Mutating a minibinder against a Burkholderiaceae DUF995 domain-containing protein

Target sequence: MIGVLLLAGAALAQTSPANKPIESTHRAGPNGLEGWIESYPFEDGQSYPTTLVIAQGRYVIRRIKGDPFVWRWMFWENGKQVAYQTGSLHFNLWCVLVDIPSGRELAHHDCYRELADDAPAWVKSLQDAR

Starting binder: SSKRPLTDSEAVEAIIALAGELFDQGKSLEEAEAAMARFREENPHLSPAVLGVMQAILEAYGREVARR

This is the structural model for those sequences.
Amino acid sequence: MIGVLLLAGAALAQTSPANKPIESTHRAGPNGLEGWIESYPFEDGQSYPTTLVIAQGRYVIRRIKGDPFVWRWMFWENGKQVAYQTGSLHFNLWCVLVDIPSGRELAHHDCYRELADDAPAWVKSLQDAR
Amino acid sequence: SSKRPLTDSEAVEAIIALAGELFDQGKSLEEAEAAMARFREENPHLSPAVLGVMQAILEAYGREVARR
Repeated sequence: MIGVLLLAGAALAQTSPANKPIESTHRAGPNGLEGWIESYPFEDGQSYPTTLVIAQGRYVIRRIKGDPFVWRWMFWENGKQVAYQTGSLHFNLWCVLVDIPSGRELAHHDCYRELADDAPAWVKSLQDAR
Repeated sequence: SSKRPLTDSEAVEAIIALAGELFDQGKSLEEAEAAMARFREENPHLSPAVLGVMQAILEAYGREVARR
């Protein structure tokens, strides 16, 4: 059985992406960590922050996709954890805490509504992060 | 708009605003999907990037509905 050459003109989506992600300034963390936001650029000049990238040394060790976007973020617990805000801002905003070595979510907190005074420290600190 | 095509960012903002409005009205995921299908019909030239955002918004919408 001979496979037909039929290359239906399926251009490889990743052969030459039309819009490369835009990186925010990389922020240094403890122990050779750094993090930044990748934003998806549209042709009209606007971009949307879709992914939080964490690297150590020269290796990307975590890529955290937003639900659907990533807003503020910070390292926590001396770089063992990362906290970030994710959501649309129109119907959801969640604060999420992730263990960097394992990639597991440790906690989340509803951040769409005004925070209570007794909200966890990492949640409150995150509201002031960049 | 009925006159000119939306730019990508205008379409994304409209999609996010529509999803927020539907969520505030208590609409189900199925109803939100139907509303987005109508949006696509009204805006037949949405780029693949905008359609990708629409899908991501609907996925987030469904997750939030499940939490209600």

All structures and binding outcomes here are computed predictions, untested by experiment.

1. Binder Asp8 and Val53 rest against target Phe42, while binder Ala56 grazes target Pro68. If the binder carried D8E/V53F/A56R, would its binding get stronger? Prediction: Yes, it would, and this variant becomes the reference on which further mutations are made. Phe53 reaches target Tyr40, Phe42, Tyr48, Thr50 and Phe69. Glu8 adds hydrogen bonds to target Glu43 and Asp44, and Arg56 to the target's Gly66 backbone. Filling the aromatic patch plausibly helps, but this step cannot separate the three contributions.

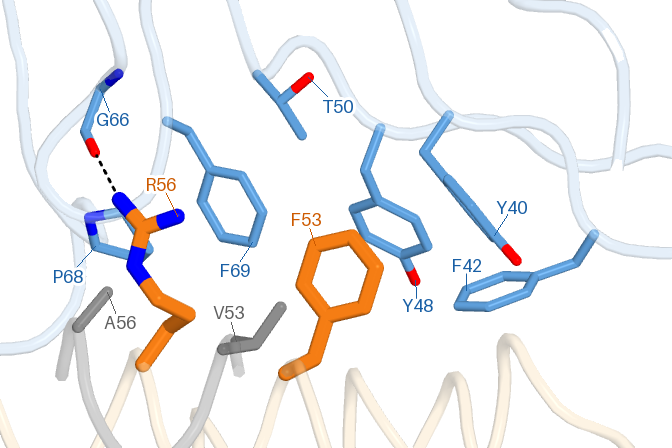
V53F and A56R near target Tyr40, Phe42, Tyr48, Gly66 and Phe69, with old side chains gray, new ones orange and target residues blue. Throughout, dashed lines are the polar contacts of just the one model drawn; the description keeps to bonds found in a majority of the models.

2. Binder Arg63 forms a salt bridge with target Asp67. How does R63I alter recognition of the target? Prediction: Recognition worsens sharply. Ile63 finds no lasting partner, binder Ala60 leaves target Asp67, and binder Glu64 loses its hydrogen bond to target Asn92. The charge pair probably holds this end of the helix in place.

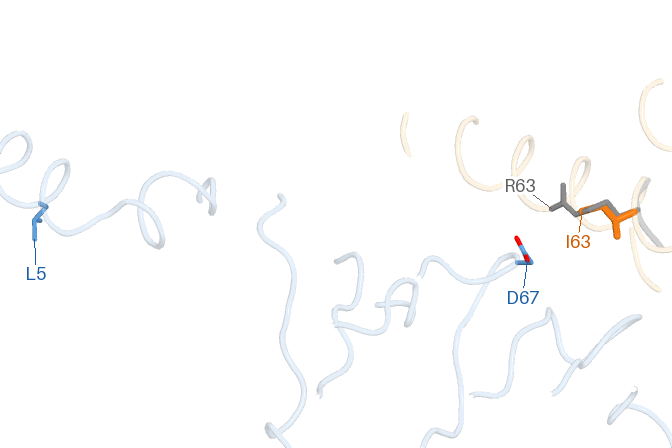
R63I with target Leu5 and Asp67.

3. Binder Phe53 sits in the aromatic patch, and binder Ile57 and Arg67 touch target Phe91 and Trp94, respectively. Does the F53A/I57R/R67Q variant bind less well than the reference? Prediction: Yes, far less well. No reliable bound arrangement emerges, so its contacts are unknown. Removing a large ring and bringing a charge to a hydrophobic surface could both contribute.

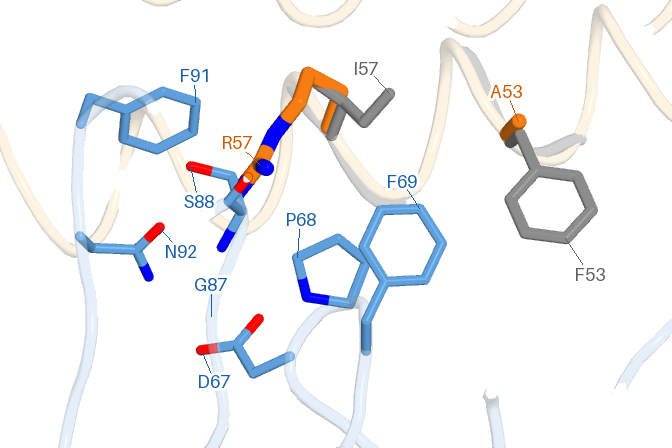
F53A and I57R laid onto the reference's pose, near target Pro68, Phe69 and Phe91.

4. Binder Glu8 lies against target Phe42 and hydrogen-bonds to target Glu43 and Asp44. True or false: compared with the reference, E8L changes binding very little. Prediction: False; binding deteriorates greatly. Leu8 keeps only the Phe42 contact, apparently giving up the hydrogen bonds with nothing in exchange.

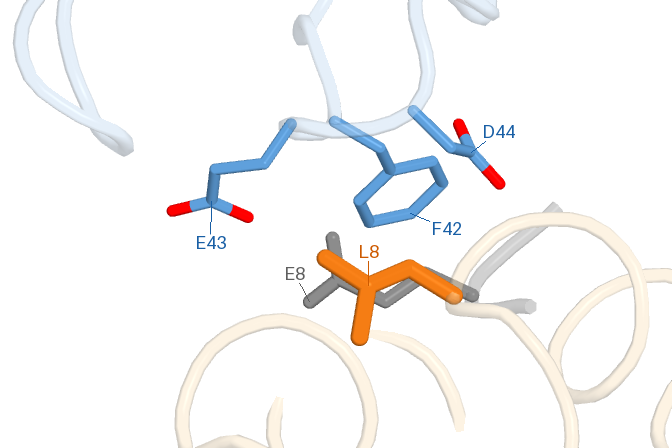
E8L beside target Phe42, Glu43 and Asp44.

5. The reference still holds target Phe42, Glu43 and Asp44 through Glu8. Is E8V likely to harm binding? Prediction: No, it is likely beneficial, and the variant becomes the reference. Val8 nestles against target Phe42 and Asp44. Binder Ser47 gains a hydrogen bond to target Glu43, while binder Thr7 and Ser9 each lose one to Asp44. Since leucine also forfeits glutamate's hydrogen bonds, valine's advantage may be a compact shape that lets this target loop settle differently.

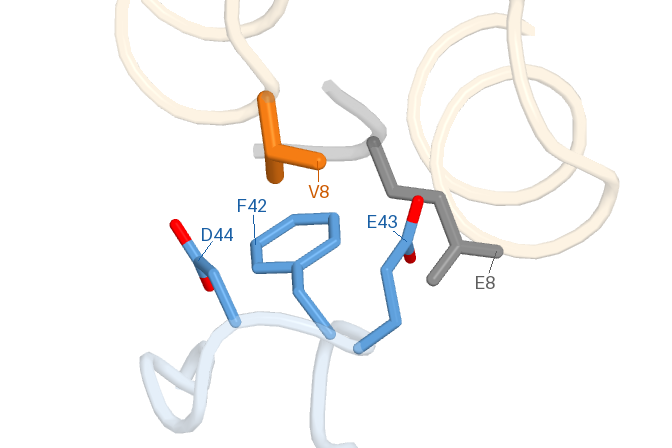
E8V beside target Phe42, Glu43 and Asp44.

6. Binder Val50 brushes target Phe42, binder Phe53 meets target Phe42, Tyr48 and Phe69, and binder Glu64 hydrogen-bonds to target Asn92 and Trp94. Is V50A/F53P/E64Q expected to enhance or reduce affinity? Prediction: It is expected to reduce it substantially. Ala50 stays marginal, Pro53 touches only target Tyr40 and Phe42, and Gln64 keeps just the Trp94 hydrogen bond of the two. Proline covers less of the patch and may distort the helix, though its effect is not isolated.

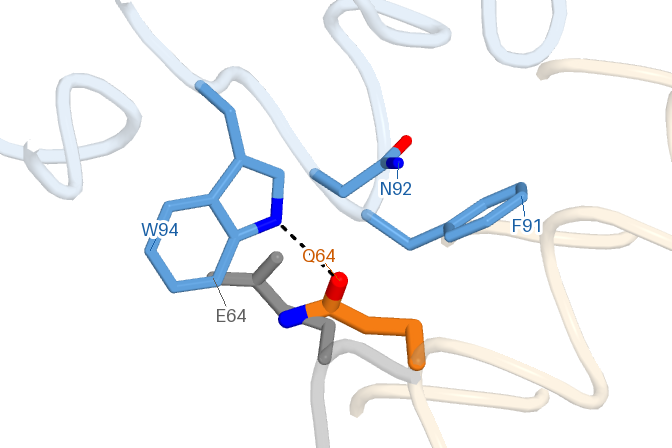
E64Q with target Phe91, Asn92 and Trp94.

7. Binder Ile16 touches target Ser88 and His90. If the binder carried I16L, would binding get stronger? Prediction: Yes, it would strengthen, so Leu16 joins the reference. It keeps His90 and trades Ser88 for target Tyr48. Branching farther from the backbone probably places its methyl groups better against that ring.

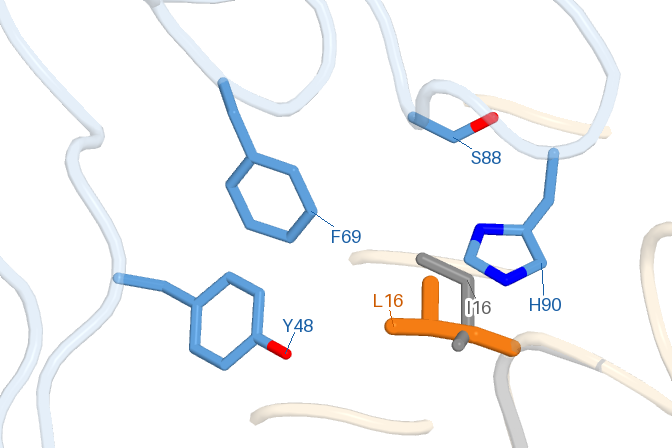
I16L among target Tyr48, Phe69, Ser88 and His90.

8. Binder Pro48 makes only glancing contact with target Tyr40. How does P48M alter recognition? Prediction: Recognition is essentially unchanged, and the reference keeps proline. Met48 engages Tyr40 just as lightly, suggesting a peripheral position.

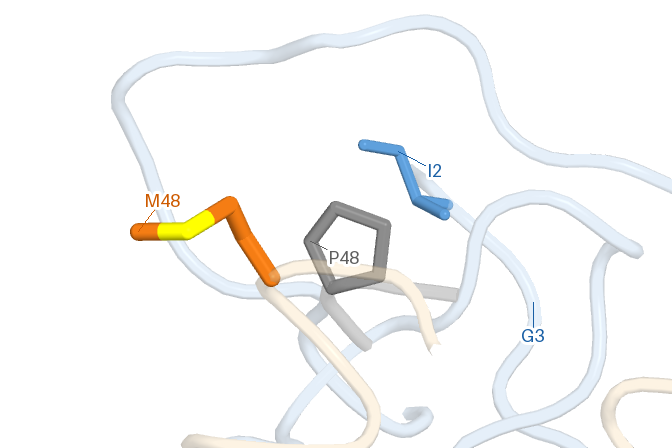
P48M with target Ile2 and Gly3.

9. Binder Phe23 leans on target Phe91. Does the F23A variant bind less well than the reference? Prediction: Yes, much less well. Ala23 still touches Phe91, but contacts shift elsewhere, and binder Glu64 loses its hydrogen bond to target Asn92. A methyl group presumably covers Phe91 poorly, and the missing ring may also have braced the binder's helices.

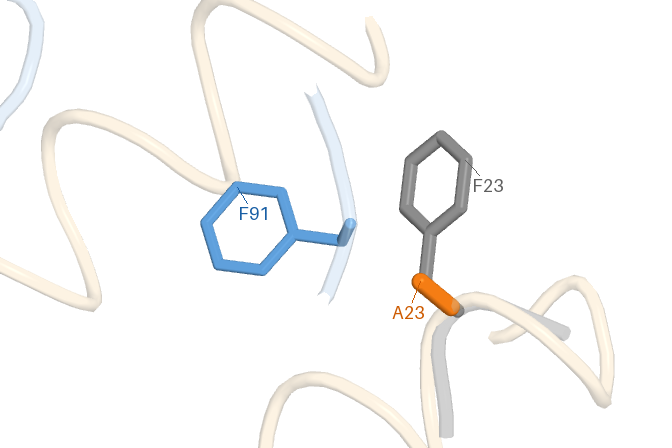
F23A beside target Phe91.

10. Binder Val8 touches target Phe42 through Asp44, binder Leu16 meets target Tyr48 and His90, and binder Phe53 fills the aromatic patch. True or false: V8D/L16I/F53V changes binding very little. Prediction: False; binding deteriorates severely. Asp8 hydrogen-bonds to the target's Glu43 backbone, but neither Ile16 nor Val53 reaches Tyr48. All three mutations restore starting residues, and thinner hydrophobic packing is a likely shared cost.

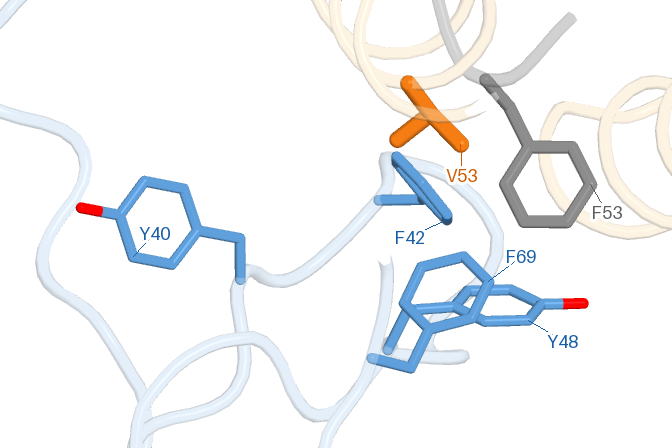
F53V among target Tyr40, Phe42, Tyr48 and Phe69.

11. Binder Ser9 only skims target Asp44 and Gln46. Is S9T likely to be harmful? Prediction: No, it is likely neutral, and serine stays. Thr9 hydrogen-bonds to Gln46, but such a bond may do little more than replace one to water.

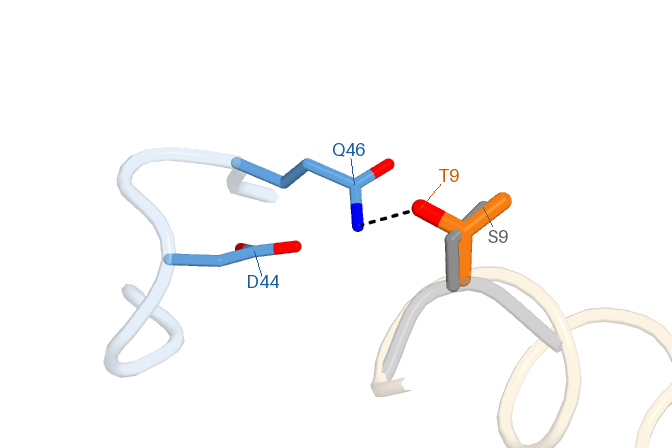
S9T near target Asp44 and Gln46.

12. Binder Leu16 contacts target Tyr48 and His90, and binder Arg56 lies along target Tyr40 and Thr50. Binder Arg67 pairs with target Asp67 and touches target Trp94. Should L16V/R56V/R67Y enhance or reduce affinity? Prediction: A large reduction is expected. Val16 loses Tyr48, Val56 moves to target Pro68 and Phe69, and Tyr67 keeps Trp94 without the salt bridge. Shorter reach and lost charge pairing may both matter.

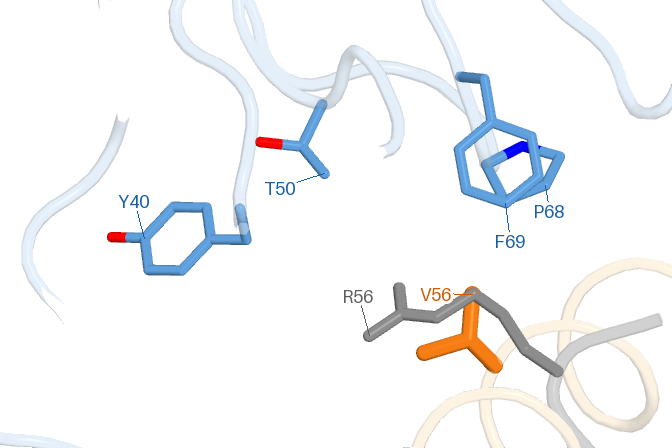
R56V with target Tyr40, Thr50, Pro68 and Phe69.

13. Binder Glu64 rests on target Phe91 and hydrogen-bonds to target Asn92 and Trp94. If the binder carried E64N, would binding get stronger? Prediction: No, it would weaken instead. Asn64 retains Phe91 but swaps both hydrogen bonds for one to the target's Asp67 backbone. It is probably too short to reach the original partners.

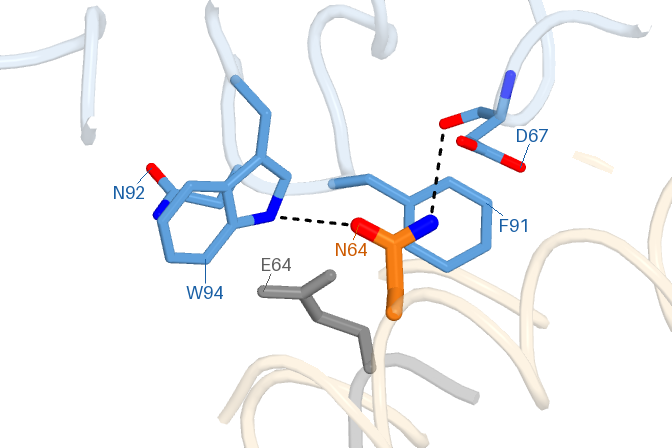
E64N near target Asp67, Phe91, Asn92 and Trp94.

14. Binder Leu16 meets target Tyr48 and His90, binder Ala19 touches target Phe91, and binder Arg63 pairs with target Asp67. How does L16F/A19D/R63K alter recognition? Prediction: Recognition worsens. Phe16 contacts target Tyr48, Phe69 and Leu89, and Lys63 preserves the salt bridge. Asp19 stays against Phe91, which loses contact with binder Ala60 and Tyr61. A carboxylate beside that ring or crowding by Phe16 could be responsible.

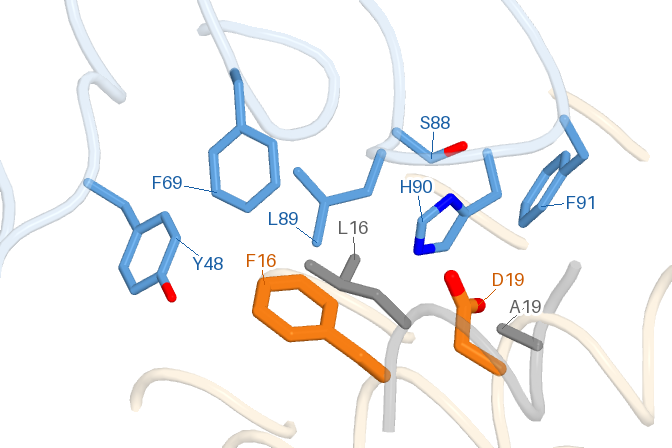
L16F and A19D near target Tyr48, Phe69, Leu89, His90 and Phe91.

15. Binder Glu64 spans target Phe91, Asn92 and Trp94. Does the E64S variant bind less well than the reference? Prediction: Yes, less well. Ser64 loses both hydrogen bonds and hardly reaches target Asp67 or Phe91. As with asparagine, this suggests that the site favors glutamate's length and perhaps its charge.

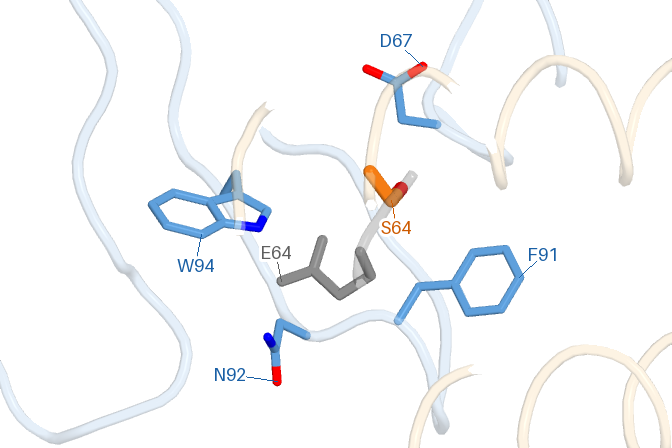
E64S near target Asp67, Phe91, Asn92 and Trp94.

16. Binder Arg56 lies along target Tyr40 and Thr50. True or false: R56Q changes binding very little. Prediction: True, and the reference keeps arginine. Gln56 retains only Tyr40, so neither the positive charge nor the Thr50 contact seems essential.

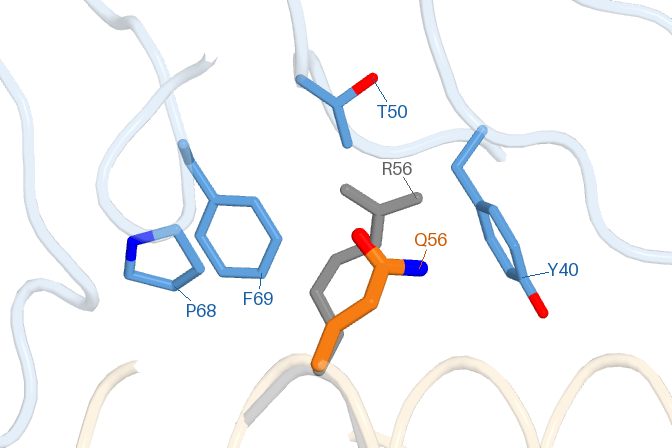
R56Q with target Tyr40, Thr50, Pro68 and Phe69.

The best design carries D8V/I16L/V53F/A56R. Its interface is modelled with confidence, and it is predicted to bind far better than the starting binder.

Final sequence: SSKRPLTVSEAVEAILALAGELFDQGKSLEEAEAAMARFREENPHLSPAVLGFMQRILEAYGREVARR

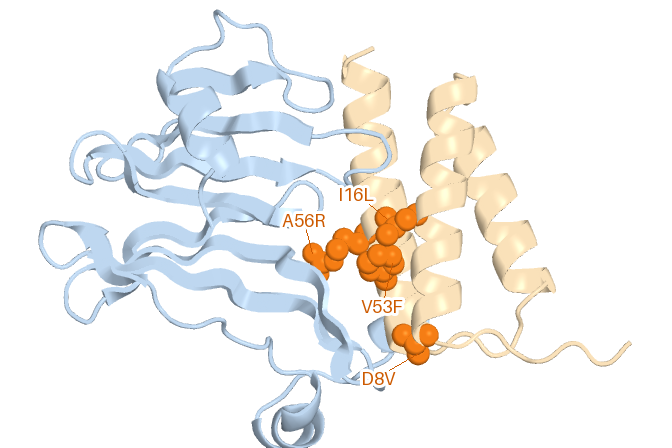
The final complex, with the target pale blue, the binder pale orange and side chains that differ from the start as orange spheres.

What does this target want from a binder? The predictions favor well-fitted hydrophobic side chains over its rings: binder Phe53 against target Phe42, Tyr48 and Phe69, binder Leu16 against target Tyr48 and His90, and binder Phe23 against target Phe91. A compact binder Val8 suits the edge of the target's acidic loop. They also favor two polar anchors, a positive residue at binder position 63 for target Asp67, and binder Glu64 for target Asn92 and Trp94. Binder positions 9, 48 and 56 each tolerate the single mutation tried.

In the binder, the predictions argue against leucine at 8, alanine at 23, isoleucine at 63 and shorter side chains at 64. Shrinking Phe53 or placing charges at 19 or 57 also looks unfavorable, though that evidence comes only from combined mutations.